# Side-chain substitutions in a minibinder for sarcosine oxidase subunit gamma

The target is sarcosine oxidase subunit gamma from Halomonas.

Target sequence: MAEGITTQARAIQVQACQQRQSALAGIETRTHPRVRISASQPSAMLSVQGVDDAAALASLGNHRALLWTGPARRMVVAEHESPQALAAALADLPEDVMVTDVSHAWCRLILEGSGAHELLQSGIGLDLSPAVWPVGHSTSTAFREVQVLLHATGPDRFDLYTFRSVALCLWQWLDDGAAGL

Starting binder: SISVSEDDLDIDKAEVFGPNGKKAKDFDPEDVLQNPDIKARRIGDWWVLKFKDDGDNYVLVAPARQ

In silico complex, binder last:
Amino acid sequence: MAEGITTQARAIQVQACQQRQSALAGIETRTHPRVRISASQPSAMLSVQGVDDAAALASLGNHRALLWTGPARRMVVAEHESPQALAAALADLPEDVMVTDVSHAWCRLILEGSGAHELLQSGIGLDLSPAVWPVGHSTSTAFREVQVLLHATGPDRFDLYTFRSVALCLWQWLDDGAAGL
Amino acid sequence: SISVSEDDLDIDKAEVFGPNGKKAKDFDPEDVLQNPDIKARRIGDWWVLKFKDDGDNYVLVAPARQ
Repeated sequence: MAEGITTQARAIQVQACQQRQSALAGIETRTHPRVRISASQPSAMLSVQGVDDAAALASLGNHRALLWTGPARRMVVAEHESPQALAAALADLPEDVMVTDVSHAWCRLILEGSGAHELLQSGIGLDLSPAVWPVGHSTSTAFREVQVLLHATGPDRFDLYTFRSVALCLWQWLDDGAAGL
Repeated sequence: SISVSEDDLDIDKAEVFGPNGKKAKDFDPEDVLQNPDIKARRIGDWWVLKFKDDGDNYVLVAPARQ
């Protein structure tokens, strides 16, 4: 009786969460008149802590993204390298630098189009004008109440990283907002 | 200063990467462990072993045991 009721209520909540996360895993590109929203997972994401020196990370090259995630903390993103291959590329970092594989903890959404800036500005409290936010800039911020790592990757293109557990919520907010542009 | 043996890592899952960052398939991972000049460190749950072969730098990555 109580176990059955608790199990049923938990199953309903788990099903709803799994359906949203399953929908994110199978989410197809959404094309609105002014913005395109897509889900795209990189091959590897490694967190690097204990380094603020750009020279120490210079050997990473231009084919990997280096995102600011906090003081002395960066996330290295590789599109076509396994986590193991990226770890090998980081082998020359000082031994006191902590490297953690976070490839399974984050999801990425991509916004493209003439409306991408306006959509982001509707939920982000930072000034995102191009003079303050040129291509290549990244920071940790929030879209409404969800933490995001925001990375400007082109003139009208942004990558948003968020924790796997809230990625569907972020997607829904962006999709709803895109319809209203 | 850290010595690494076959007891410390899963050699059957070892991968070797060359200077271009691509997999190098010409190495027997067990022979790499016998290289007296390897430099080993931990990265997450992996052992990462740097070594040289014919003047080029290579890296072996294998899951750590325990």

All structures and binding effects here are computed, and only experiments could confirm them.

## Step 1: A40V, K50R and V59I

Together, A40V, K50R and V59I are predicted to be neutral. The binder adopts a different pose. Its K50, on strand 3, touches target A91 and forms a salt bridge with D92, whereas R50 meets target M98 and hydrogen-bonds to the D96 backbone. On strand 4, binder residue 59 trades target A88 for Q49, and on strand 2, residue 40 loses a marginal contact with target E95. The starting design remains the parent.

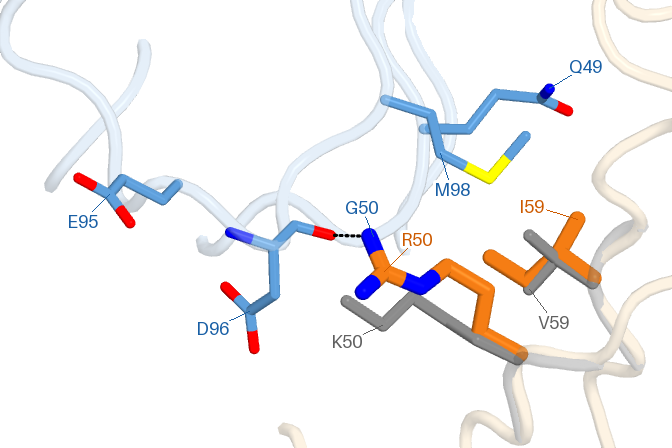
K50R and V59I near target Q49, D96 and M98, with the old binder overlaid on the new pose (old side chains gray, new ones orange, target residues blue). Here and below, any dashes link polar atoms that lie close in one sampled model; the description keeps to bonds found in a majority of the models.

## Step 2: V59K

V59K alone is predicted to improve binding greatly. Valine simply rests against target A88. Lysine keeps that contact, hydrogen-bonds to the A88 backbone and forms a salt bridge with target D92. Its long, positively tipped chain probably suits this junction of a small helix residue and an acidic loop residue. Binder R41, I43 and K50 also gain contacts, and this variant becomes the parent.

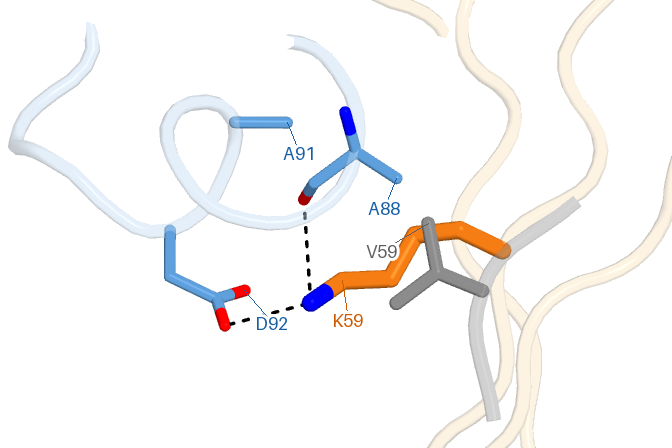
V59K beside target A88, A91 and D92.

## Step 3: I43M and V61T

Pairing I43M with V61T is predicted to be strongly deleterious. On strand 2, binder I43 lies against target A87, A91 and V99, and methionine exchanges A87 for L90. On strand 4, T61 keeps valine's contacts with target Q84 and A88 and adds hydrogen bonds to Q84. Burying a hydroxyl may cost more than those bonds return, but either substitution could be responsible. Neither is kept.

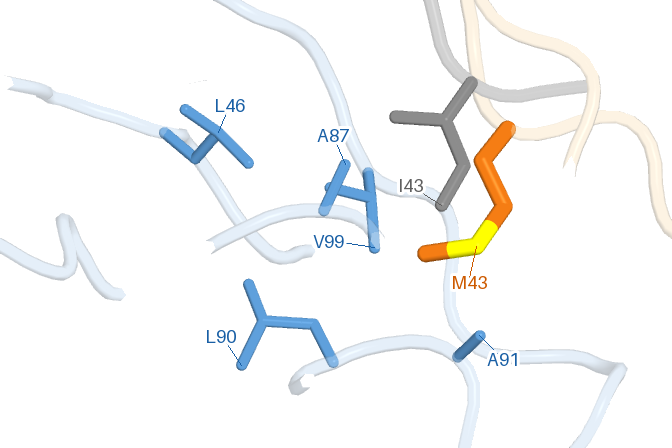
I43M among target A87, L90, A91 and V99.

## Step 4: E15P, I43F and V61I

The combination of E15P, I43F and V61I is predicted to destabilize the complex severely. No reliable binding mode emerges, so the new contacts are unknown. Proline removes a backbone NH from binder strand 1, where E15 only grazes target Q84, and the larger residues at 43 and 61 might crowd the target helix. The parent stays.

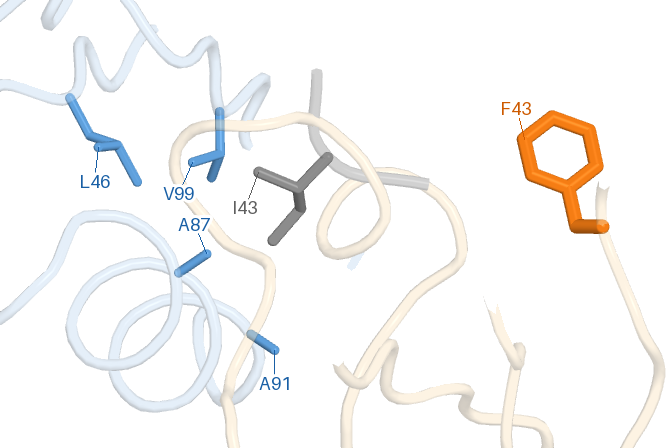
I43F overlaid on the parent's pose, near target A87, A91 and V99.

## Step 5: I43L

On its own, I43L is predicted to impair binding sharply. Leucine touches the same target residues as isoleucine: A87, A91 and V99. Binder R41 and K50 lose hydrogen bonds to the target backbone, while binder K13 and E15 gain bonds to target Q84 and S82. These exchanges do not clearly explain so large a drop. The parent keeps isoleucine.

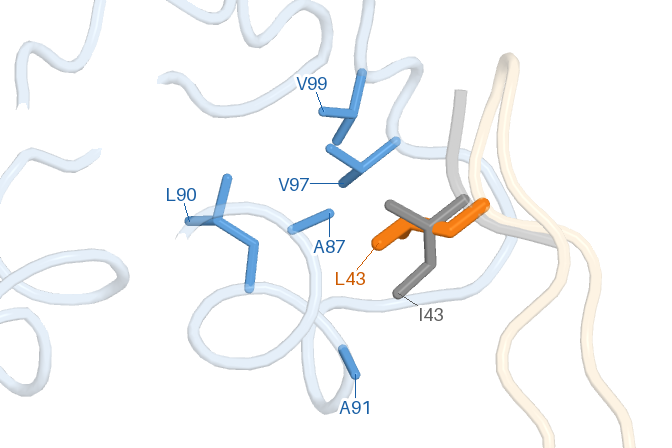
I43L near target A87, A91 and V99, with the old binder overlaid on the new pose.

## Step 6: D12E

D12E is predicted to be neutral. This binder loop position makes no lasting contact with the target as either residue, and the charge is preserved. The parent is unchanged.

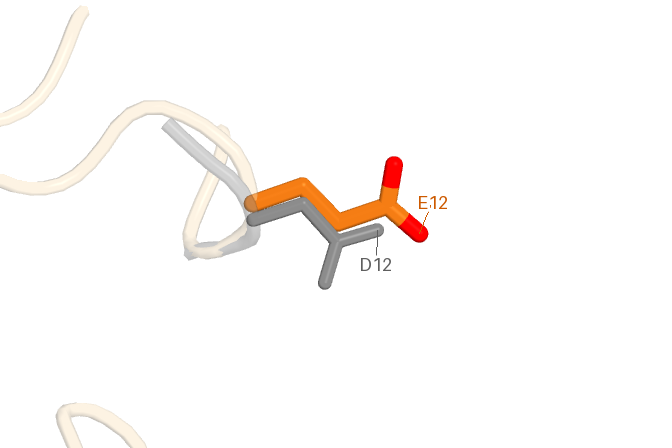
D12E, with no target residue close enough to show.

## Step 7: R41K and K59Q

A large loss of binding is predicted for R41K with K59Q. The variant cannot be placed on the target with confidence. In the parent, R41 on strand 2 hydrogen-bonds to the backbone of target A91, L93, P94 and V97, a network that lysine's single amino group is unlikely to reproduce. Glutamine at 59 also lacks the charge to pair with target D92. Either loss could matter, and both substitutions are dropped.

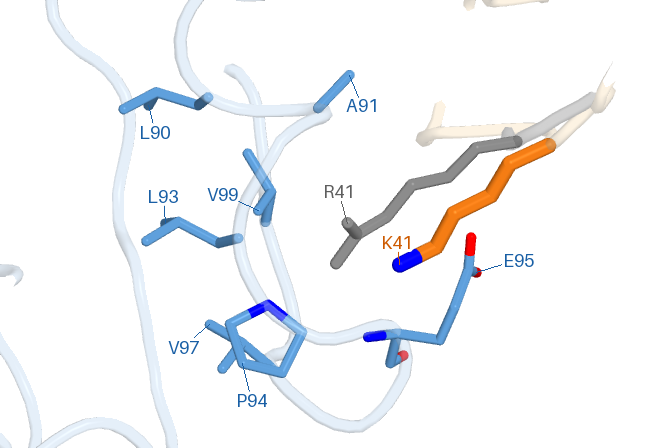
R41K overlaid on the parent's pose, near target A91, L93, P94 and V97.

## Step 8: E15Q and F17H

E15Q and F17H, made together, are predicted to be highly deleterious. Both sit on binder strand 1. Residue 15 only brushes target Q84 before and after. F17 covers target Q84, A85 and A88, while histidine reaches just the two alanines. A polar ring may be a poor partner for their methyl groups, though the lost charge at 15 could also contribute. The parent stands.

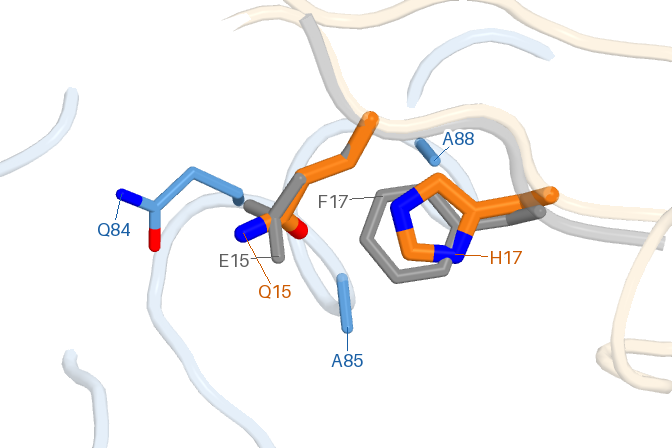
F17H and E15Q beside target Q84, A85 and A88.

## Step 9: F17I and W46F

F17I plus W46F is predicted to be beneficial. Binder I17 touches only target A85 and A88, just as histidine did, so giving up Q84 here is evidently tolerable. On strand 3, binder F46 keeps tryptophan's contacts with target P83, Q84, A87 and D101 and adds the target's L46 and V99. The smaller ring may settle better between the target's helix and strands. Binder K13 and E15 gain hydrogen bonds, while R41 and I43 shed some contacts. The credit cannot be divided, and both substitutions enter the parent.

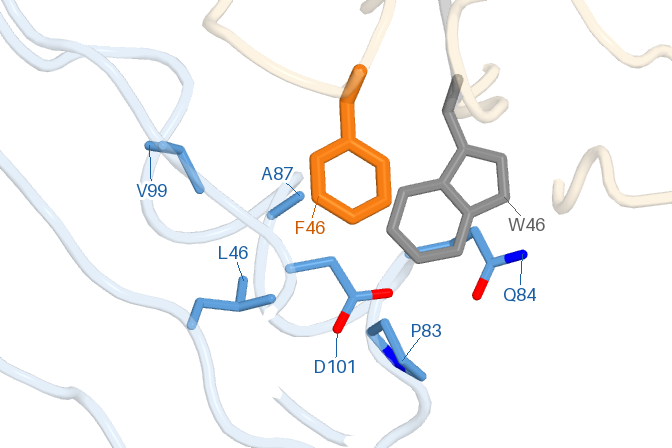
W46F among target L46, P83, Q84, A87, V99 and D101.

## Step 10: K52E

K52E is predicted to leave binding essentially unchanged. Although it lies on binder strand 3, neither side chain consistently reaches the target, which probably explains why reversing the charge is tolerated. It is not carried forward.

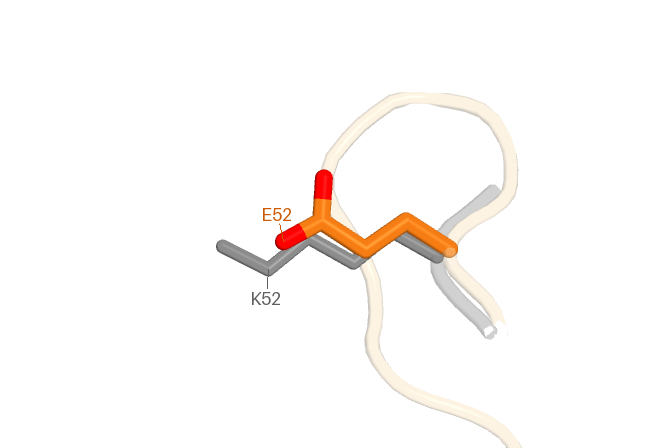
K52E, with no target residue within drawing range.

## Step 11: K13R, Q34R and I43L

As a set, K13R, Q34R and I43L are predicted to stabilize the complex. In this parent, binder I43 touches only target V99, and leucine extends that to A87 and L90. Binder loop residue 13 keeps its backbone hydrogen bond to target Q84, and helix residue 34 stays out of contact.

I43L was deleterious in step 5, before F17I and W46F. The smaller residue at 46 may change what fits at 43, but the two arginines could also account for the gain. All three join the parent.

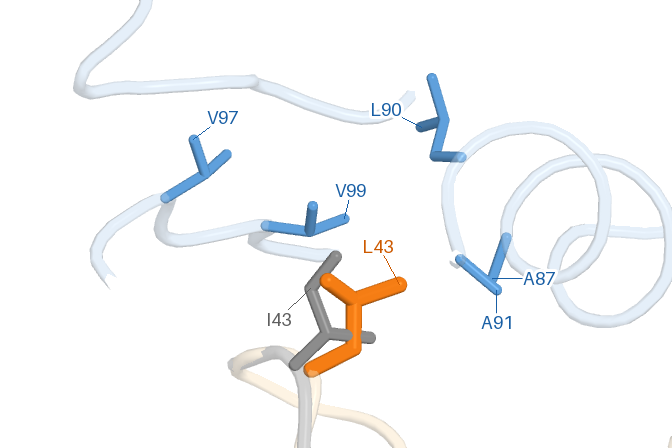
I43L beside target A87, L90 and V99.

## Step 12: E15T and F46H

Introducing E15T and F46H is predicted to impair binding severely. No dependable pose is found. Threonine may be too short to preserve binder E15's hydrogen bond to target S82, and histidine brings polar nitrogens to the largely nonpolar site that binder F46 occupies. The parent is retained.

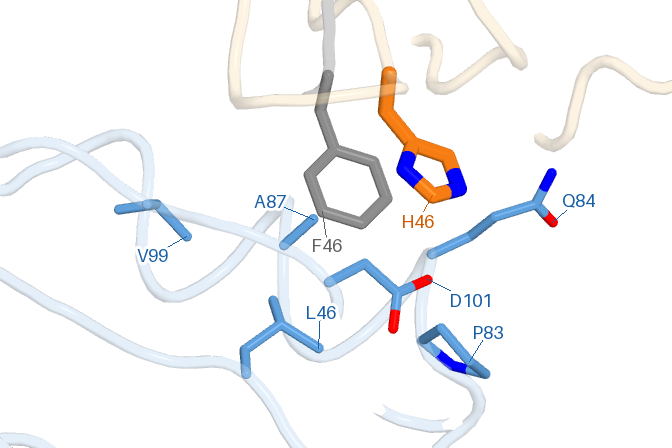
F46H near target L46, P83, Q84, A87, V99 and D101.

## Step 13: K59L and P63Y

K59L with P63Y is predicted to be very destabilizing. Binder K59 now lies along target A88 and A91, and leucine keeps only A88. On the same strand, P63 skims target Q84, whereas tyrosine hydrogen-bonds to D101. The pose shifts, separating binder L43 from target A87 and binder F46 from P83 and D101. The new bond may come at the expense of central packing. Neither substitution is kept.

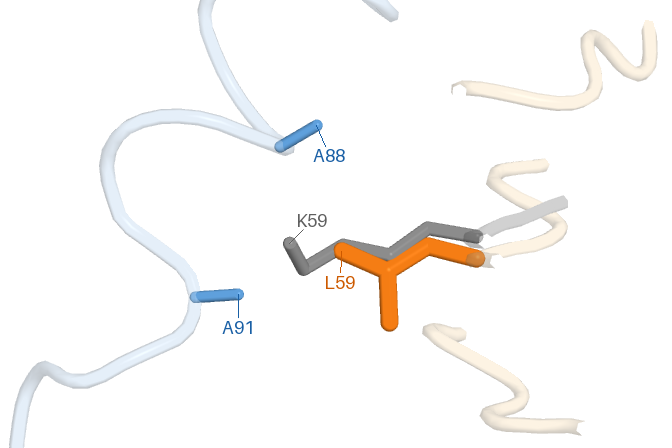
K59L beside target A88 and A91.

## Step 14: R13H, F46L and V61N

Binding is predicted to suffer heavily from R13H, F46L and V61N. The modelled placement is too uncertain to give contacts. Leucine may underfill the site of binder F46, and asparagine replaces V61's nonpolar surface against target Q84 and A88 with an amide. Residue 13 bonds through its backbone, so histidine's effect is harder to judge. The parent stays.

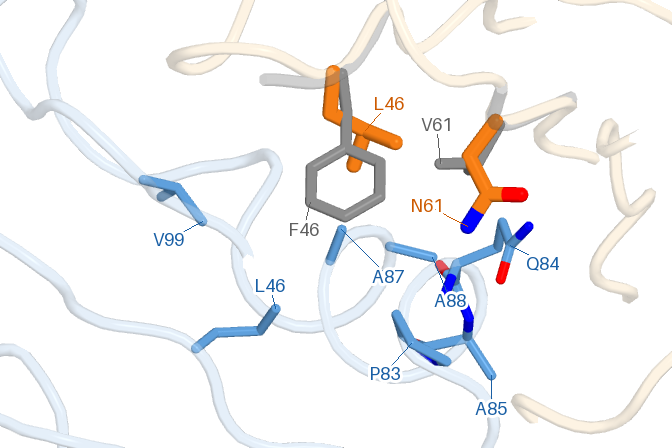
F46L and V61N overlaid on the parent's pose, near target P83, Q84, A87, A88 and V99.

## Step 15: E15S and V61W

The E15S and V61W pair is predicted to be strongly deleterious. Again, no credible pose results. Serine may fall short of target S82, and tryptophan is probably too bulky for valine's place against target Q84 and A88. Both are discarded.

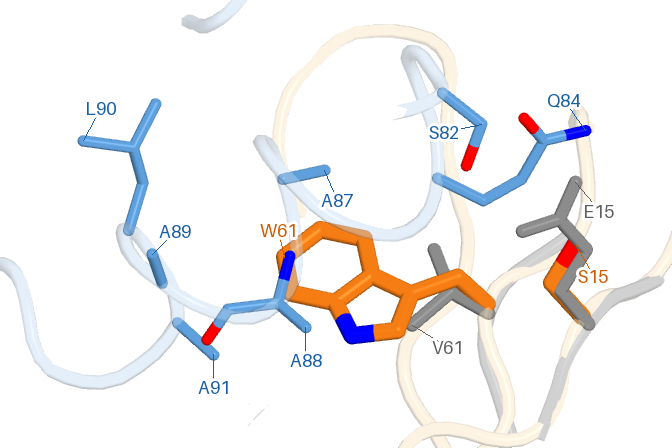
V61W and E15S overlaid on the parent's pose, near target S82, Q84 and A88.

## What the predictions favor

The best design comes from step 11 and carries K13R, F17I, Q34R, I43L, W46F and V59K. It has a confidently modelled interface and is predicted to bind far better than the starting design.

Final binder: SISVSEDDLDIDRAEVIGPNGKKAKDFDPEDVLRNPDIKARRLGDFWVLKFKDDGDNYKLVAPARQ

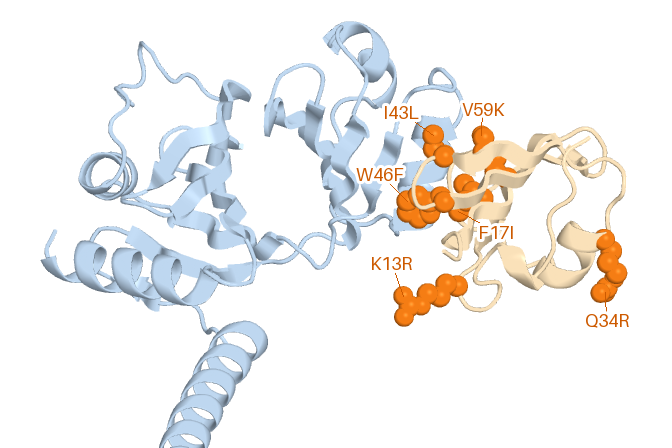
The final complex, with the target pale blue, the binder pale orange and the side chains that differ from the start as orange spheres.

The predictions favor nonpolar side chains covering the target's alanine-rich helix and nearby V99. In the binder, that means isoleucine at 17, phenylalanine at 46 and compact valines at 48 and 61, which face target A91 and A88 respectively. Position 43 takes isoleucine or leucine, depending on the surrounding sequence.

Polar contacts frame this patch. Binder R41 bonds to the backbone of target A91, L93 and P94, and binder E15 reaches target S82. The backbones of binder R13 and D45 bond to target Q84 and V99. Lysine at 59 gives the only gain traced to a single substitution, although in the final model it is binder K50 that pairs with target D92.

The predictions argue against polar replacements at 17, 46 and 61, extra bulk at 43 and 61, and giving up E15, R41 or K59. Those warnings all come from combined substitutions, so they are tentative for any one position.